The target was a YtkA-like domain-containing protein.

Target sequence: MKALLMGMLLLGATPSAAPDAGSDAGQVSVATTVGTVASASGRLRVEVLSSMTPLRRGVQVFQVRVTDAASGKPVPGVVLSVQPWMPAMGHGISEVPRVTAREPGTFEVSDADLFMPGVWELRLTLKGAVEDSATVTLKLGR

Starting binder: EKKYLKLKKIYRPKKKKYKLIFEYDEDIFEFEFESENEENAKSIRKFVKWLKNSNYTKEEIKEKTKKFLKELFDDDVKVDDDIKELD

In silico complex, binder last:
Amino acid sequence: MKALLMGMLLLGATPSAAPDAGSDAGQVSVATTVGTVASASGRLRVEVLSSMTPLRRGVQVFQVRVTDAASGKPVPGVVLSVQPWMPAMGHGISEVPRVTAREPGTFEVSDADLFMPGVWELRLTLKGAVEDSATVTLKLGR
Amino acid sequence: EKKYLKLKKIYRPKKKKYKLIFEYDEDIFEFEFESENEENAKSIRKFVKWLKNSNYTKEEIKEKTKKFLKELFDDDVKVDDDIKELD
């Protein structure tokens, strides 16, 4: 009686399915550089990219790439923090942006609510294997 | 000594003047502005939230709010700093 139902369990045991068919394709595939600077020490190069260009006010998602300025190689073992600031206005944002490490030297910055048009600074702090800082200036449209 | 900021209800049936009302200690002061879209209202709410988490003086709040509204609306903003009774 239940023998035919056992045949259906063998259906679940057919492991010929491809396990990783493009579920990791969620990387930002079209990202434009919106700022590049040398770090305060000059040892690092910091690049900020966005797929939401031209930049306008609102919640941003950035990618940040940190490389050694001399070699161009990614810098592993660092932790990034981000503080958005409007220098002409003298204010920042109430929430701390979320930073997620991706690949060595590459970070995703989310919840960056740059809530008004104008000139913002992303004030970046790097700690860990290298301790450094950088400030990337962004201009947001209305 | 609790500082708080209260945004008076925004009326949007026709591009009307709105009031951003601050209660700071015993003082009440207002900023009048015209709001043209929902994005401006969102920006205003975010700015107010930031001010609530700050330790600015009354005069600093007035100055920063003027700058904020001027930048947001690309226009001058009148400040009415007389003590007023909220309806």

All structures and binding effects here were computed, not measured, and may be mistaken.

The first round mutated the binder with K8A, F31Y and S35T, which appeared to improve predicted binding. None of these positions, two in strands and one in a loop, touched the target steadily before or after, and the binder's E71 lost a backbone hydrogen bond to the target's R142. The contacts did not explain the gain, but this variant became the current lead.

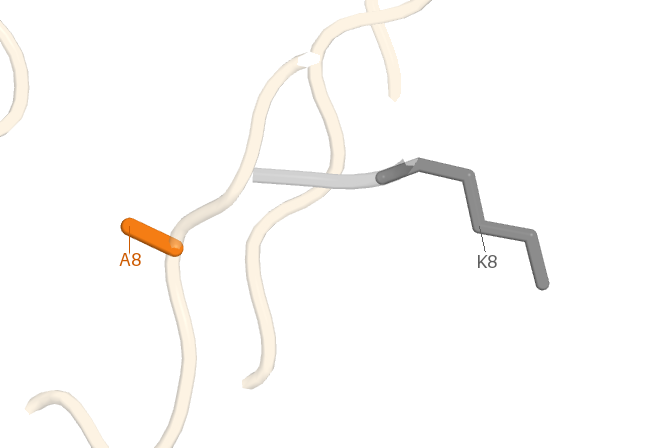
K8A, with the old side chain gray and the new one orange; target residues, blue in other close-ups, are too distant to be drawn. Throughout, dashed lines are the polar contacts of just the one model drawn; only those that persist from model to model count as bonds in the text.

With L72K and F73W, the binder was predicted to hold the target less tightly. L72, in its second helix, had made a backbone hydrogen bond to the target's R142, whereas lysine only grazed the target's P117. The binder shifted, setting W73 against target M116 and pairing D74 with target R142, but these additions apparently did not compensate. Neither mutation was kept.

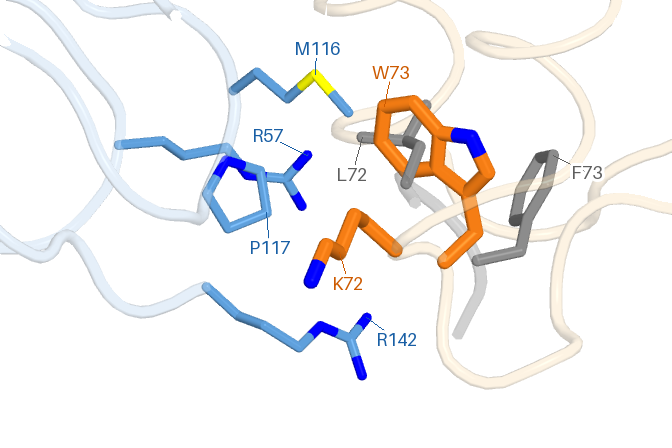
L72K and F73W beside the target's R57, M116, P117 and R142.

In round three, N37D and N40D increased the binder's computed affinity. N37, in a loop, had only brushed the target's R57, while N40, in the first helix, had hydrogen bonded to both R57 and R142. Now both aspartates formed salt bridges with R57, and D40 with R142 too. Aspartate adds negative charge at nearly the size of asparagine, which probably suited these arginines. The binder also shifted, bringing its residues 17 to 19 alongside the target's L9 to L11. Both mutations joined the current lead.

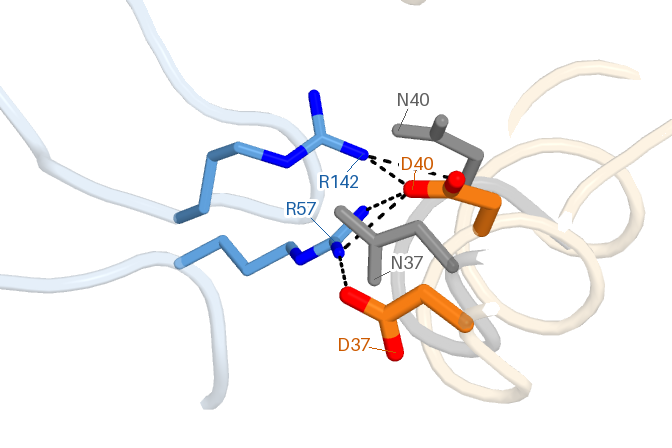
N37D and N40D with the target's R57 and R142.

Next came D40E and K67R, and the modelled interaction was severely undermined. D40 had bridged the target's R57 and R142, and K67, in the second helix, had rested on its M89. Both mutations preserved charge, so side chain length or shape may have mattered, but the variant could not be placed reliably on the target, leaving the cause uncertain. It was dropped.

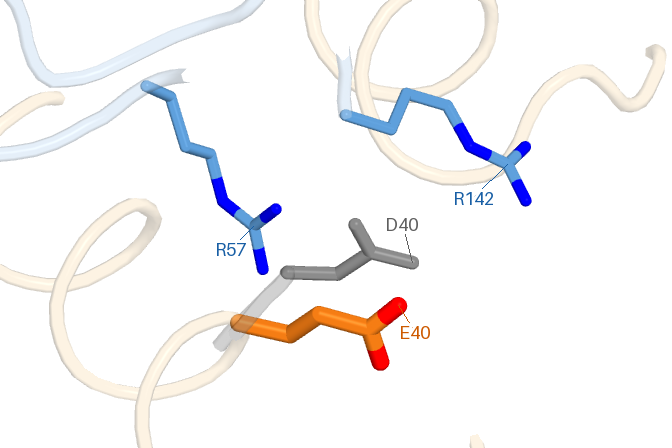
D40E with the target's R57 and R142.

According to the prediction, Y24M and Y56G made the binder worse at holding the target. Y24, in a strand, had lain against the target's L4, and Y56, in a loop, had skimmed its G90. Neither replacement kept a steady contact, and the binder moved off the target's L9 to L11. Losing aromatic bulk may have removed support for that arrangement. The current lead stood.

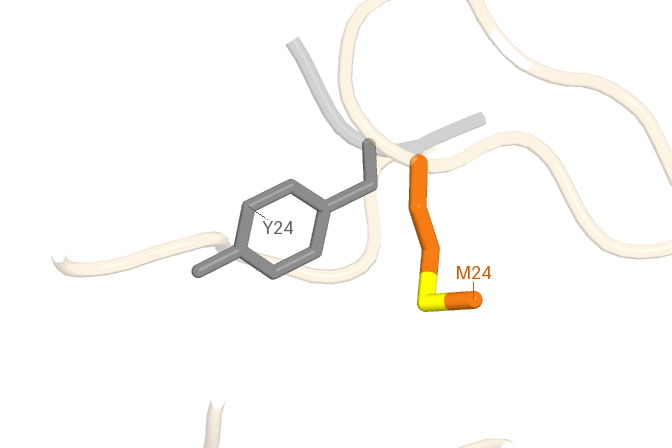
Y24M, with no target residue near enough to show.

Round six combined A41V, N53E, Y56F and K67I, a variant expected to bind more tightly than the current lead. F56 settled against the target's H91, and I67 covered its A88 as well as M89, plausibly a better nonpolar match than lysine. E53 kept a hydrogen bond to target S94 and nestled against it, despite the like charge of target E95 nearby. V41 had no steady contact. The binder's W50 also left target W85, gaining M86, M89 and a hydrogen bond to the G92 backbone. No single mutation could be credited, and all four were carried forward.

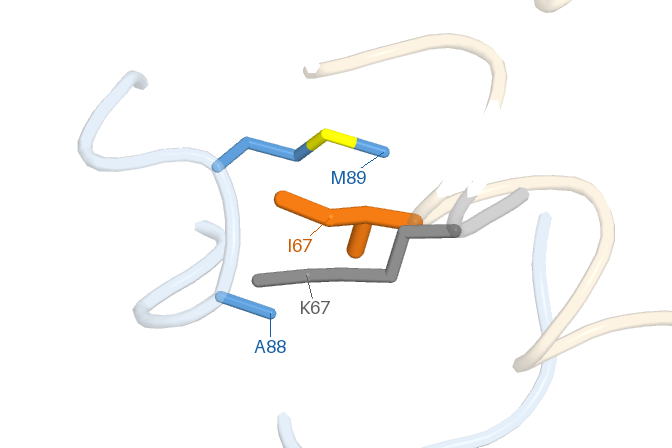
K67I next to the target's A88 and M89.

F56H, E71K and L72E appeared to impair predicted binding badly, and were discarded. H56 lost phenylalanine's contact with the target's H91, and E72 gave up leucine's contact with its P117. E72 did gain a salt bridge to target R57, and K71 leaned on target M116, but in the shifted complex these may have been poor substitutes for the lost nonpolar contacts.

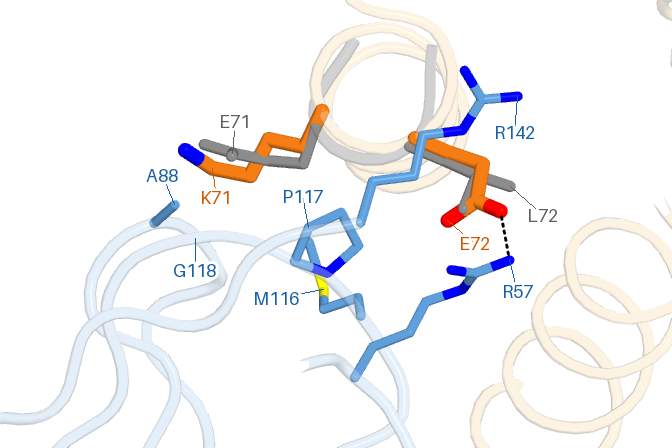
L72E and E71K among the target's R57, A88, M116, P117, G118 and R142.

With K16T, W50Q and S54T, the binder was predicted to bind far less tightly. W50, in the first helix, had spanned the target's M86, M89, H91, I93 and F115. Glutamine lost both methionines and hydrogen bonded to S94 instead of G92, and neither threonine touched the target steadily. The binder's K49 also lost its salt bridge to target E95. Removing the large ring with no new nonpolar bulk nearby probably contributed, and the current lead stayed.

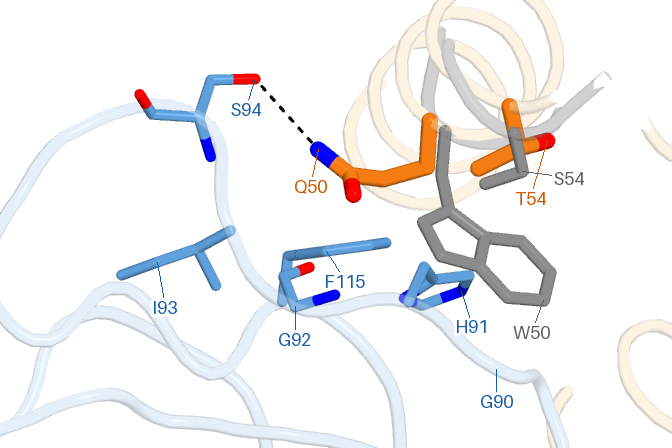
W50Q and S54T with the target's G90 through S94 and F115.

In round nine, E36Q, F47H, E71Q and F73P sharply decreased computed affinity. H47 traded phenylalanine's contact with the target's F115 for a hydrogen bond to its H91. Q71 reached target M89, P73 met target P117 and R142, and position 36 stayed clear. As the binder shifted, its W50 lost target M86, M89 and the bond to G92, suggesting that the new contacts came at the expense of the interface's centre. None was kept.

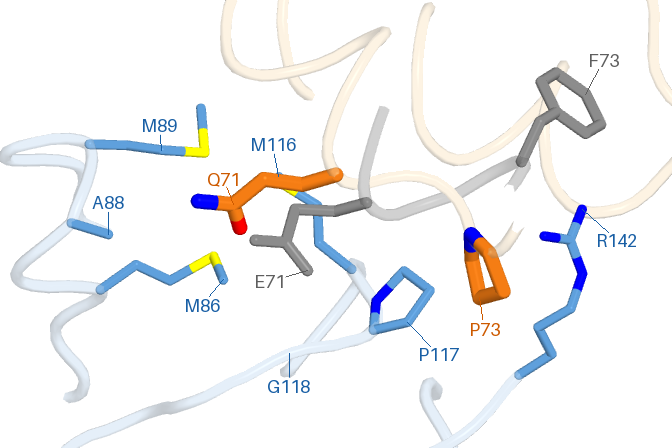
E71Q and F73P near the target's M86, A88, M89, M116, P117, G118 and R142.

Due to D37R, E53Q, F68L and L72R, the modelled interaction was undermined. R37 replaced a salt bridge with a positive charge beside the target's R57 and R142, a likely source of repulsion. The smaller L68 no longer reached target F115, Q53 lost the hydrogen bond to target S94, and R72 lost the backbone bond to R142. The current lead was unchanged.

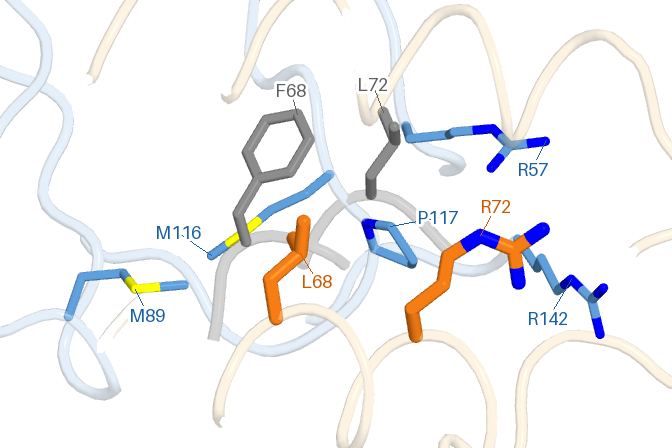
L72R and F68L with the target's R57, M89, M116, P117 and R142.

The prediction for F47S, W50Q, K64Y and E71I left the binder about as good at holding the target as before. Q50 again lacked contact with the target's M86 and M89, and S47 only grazed its F115. In the second helix, however, Y64 lay against target M89 and G90, and I71 turned a faint touch into firm contact with target M116 and P117. That added packing may have offset the lost rings, so tryptophan did not seem indispensable. Without a gain, the variant was set aside.

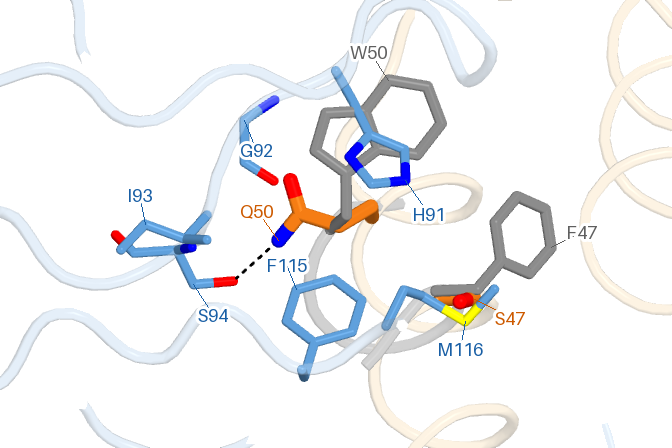
W50Q and F47S beside the target's H91 through S94, F115 and M116.

The E36K, D40K and F56L variant was expected to bind far more weakly than the current lead, and was not adopted. Where D40 had paired with the target's R57 and R142, K40 hardly reached R57, consistent with a positive charge being unwelcome there. L56 also lost contact with target H91, so the blame could not be assigned to charge alone. Position 36 still had no steady partner.

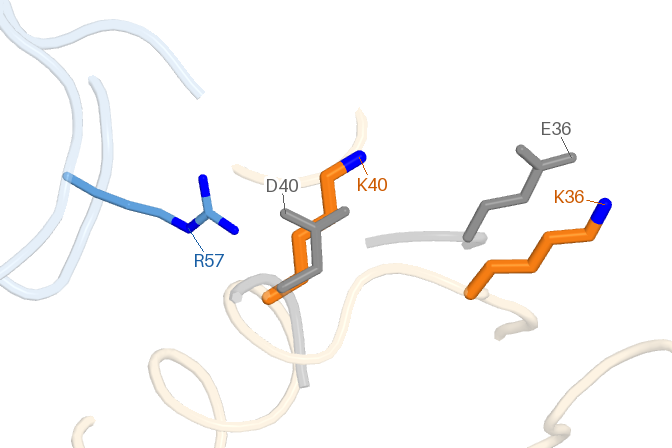
D40K and E36K with the target's R57.

K15E and E36D appeared to have essentially no effect on predicted binding. Both sat in binder loops with no lasting target contact before or after, which may be why even a charge reversal was tolerated. The binder's placement shifted, but the current lead remained.

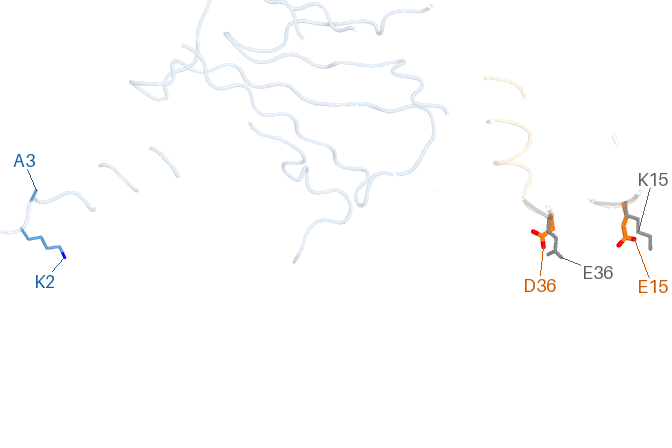
E36D and K15E with the target's K2 and A3.

With E36M, F56Y and K64M, the binder was predicted to bind much less tightly. M64 still touched the target's M89 but could not donate lysine's hydrogen bond to that residue's backbone. Y56 stayed on target H91 and added a hydrogen bond, while M36 made no steady contact. Position 64 had lost the same bond in round eleven with no net penalty, so the contacts explained this large drop poorly. The variant was rejected.

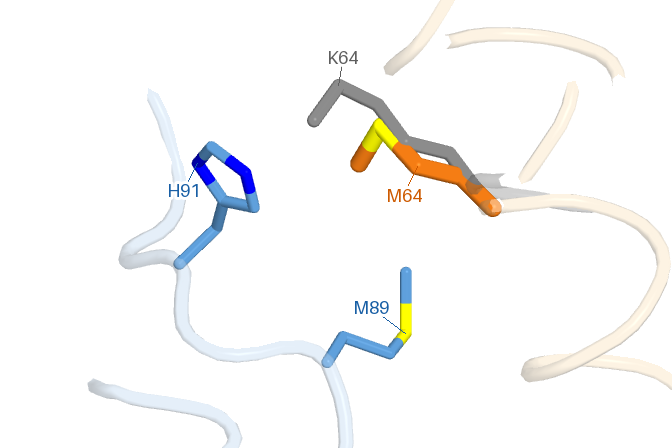
K64M near the target's M89 and H91.

In round fifteen, D37Q, K46H, K49H and F56L greatly lowered computed affinity. The binder's D37, K46 and K49 had formed salt bridges with the target's R57, D113 and E95, respectively. Q37 and H46 managed only hydrogen bonds, and H49 merely brushed target S94. These largely neutral side chains probably sacrificed charge attraction, while L56 again missed target H91. Nothing was carried forward.

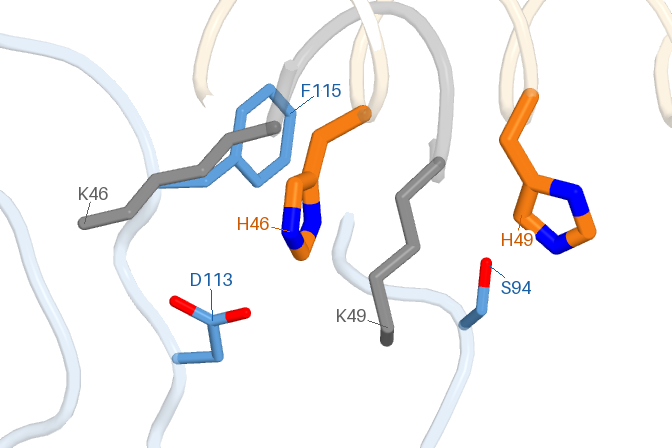
K46H and K49H with the target's S94, D113 and F115.

E39D, D40N, E53V and F68Y together undermined the modelled interaction and were dropped. N40 offered a hydrogen bond to the target's R57 in place of salt bridges to both arginines, again suggesting that charge mattered there. V53 could not hydrogen bond to target S94, and the more polar Y68 kept target M116 but lost M89 and F115. Position 39 remained at the fringe of the interface.

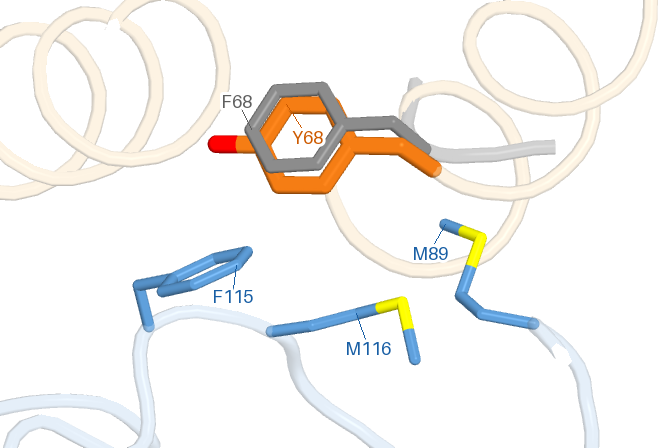
F68Y with the target's M89, F115 and M116.

According to the prediction, K16G, V48G and S54T made the binder no better or worse at holding the target. Positions 16 and 48 had no steady target contact either way, and position 54 touched only lightly. Glycine can destabilize a helix, but no net cost showed with G48, even though the binder shifted. The current lead was retained.

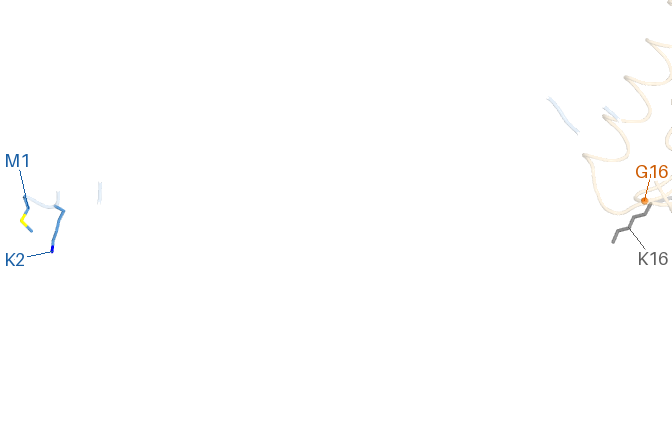
K16G with the target's M1 and K2.

The P13L and E23Q variant was expected to bind about as tightly as the current lead, and did not replace it. The binder's placement changed, but these loop and strand positions stayed out of steady contact with the target, which fit the neutral result.

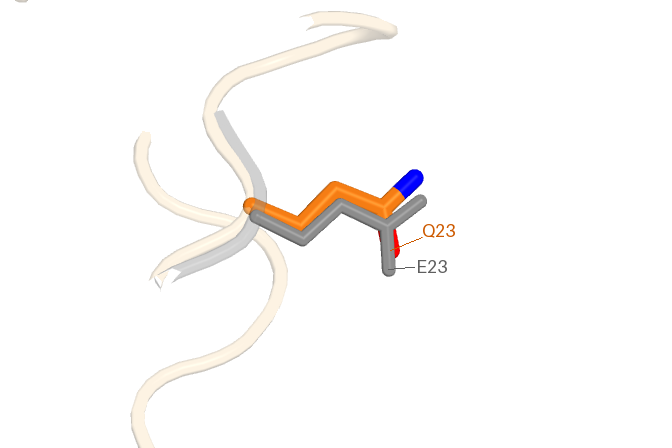
E23Q, with no target residue close enough to appear.

S43A, K46V, F47I and I67L appeared to impair predicted binding severely. Alanine removed the hydroxyl with which S43 could hydrogen bond to the target's R57 and F115 backbone, and valine removed the salt bridge to its D113. A43, V46 and I47 all touched target F115, but nonpolar contact apparently could not replace those polar links. L67 also lost target A88. These mutations were left out.

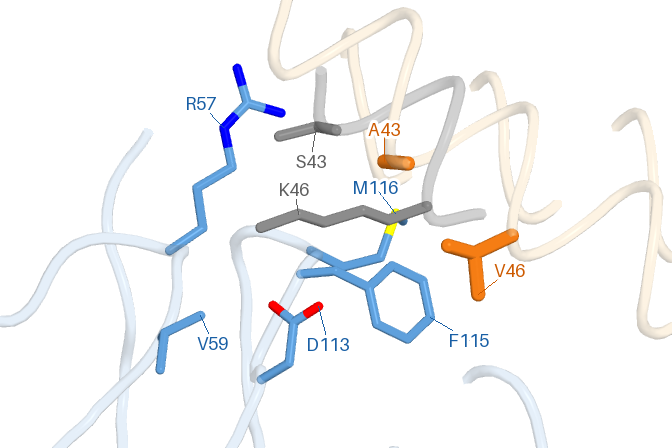
K46V and S43A among the target's R57, V59, D113, F115 and M116.

The best design overall was the one from round six, carrying K8A, F31Y, S35T, N37D, N40D, A41V, N53E, Y56F and K67I. It was predicted to bind far better than the starting binder, with a confidently modelled interface.

Final binder: EKKYLKLAKIYRPKKKKYKLIFEYDEDIFEYEFETEDEEDVKSIRKFVKWLKESNFTKEEIKEKTKIFLKELFDDDVKVDDDIKELD

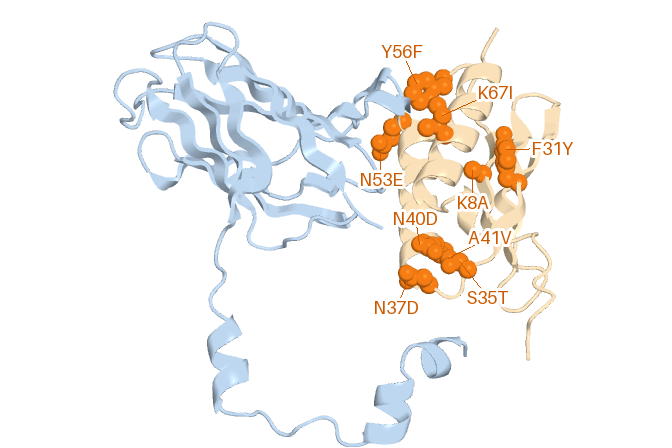
The final complex, with the target pale blue, the binder pale orange and side chains that differ from the start as orange spheres.

For this target, the predictions favored a nonpolar centre flanked by matched charges. On the polar side, that meant aspartates at binder positions 37 and 40 facing the target's R57 and R142, serine at 43 bonding to its R57 and F115 backbone, and lysines at 46 and 49 facing its D113 and E95. Binder E53 and K64 added hydrogen bonds to target S94 and the M89 backbone.

In the centre, they favored aromatic side chains at binder positions 47, 50 and 68 against the target surface around M89, F115 and M116, with phenylalanine at 56 on its H91. Aliphatic residues completed the cover, with binder I67 on target A88 and M89, and binder L72 on target P117.

Because mutations came in groups, each individual preference remained an inference. Still, the predictions argued against positive charge near the target's arginines, neutral replacements for the salt bridges, and removing the central rings without adding nonpolar contact nearby. Even conservative swaps such as D40E, F56Y and F68Y turned up in variants predicted to bind more weakly, so a similar side chain was no guarantee of a similar fit.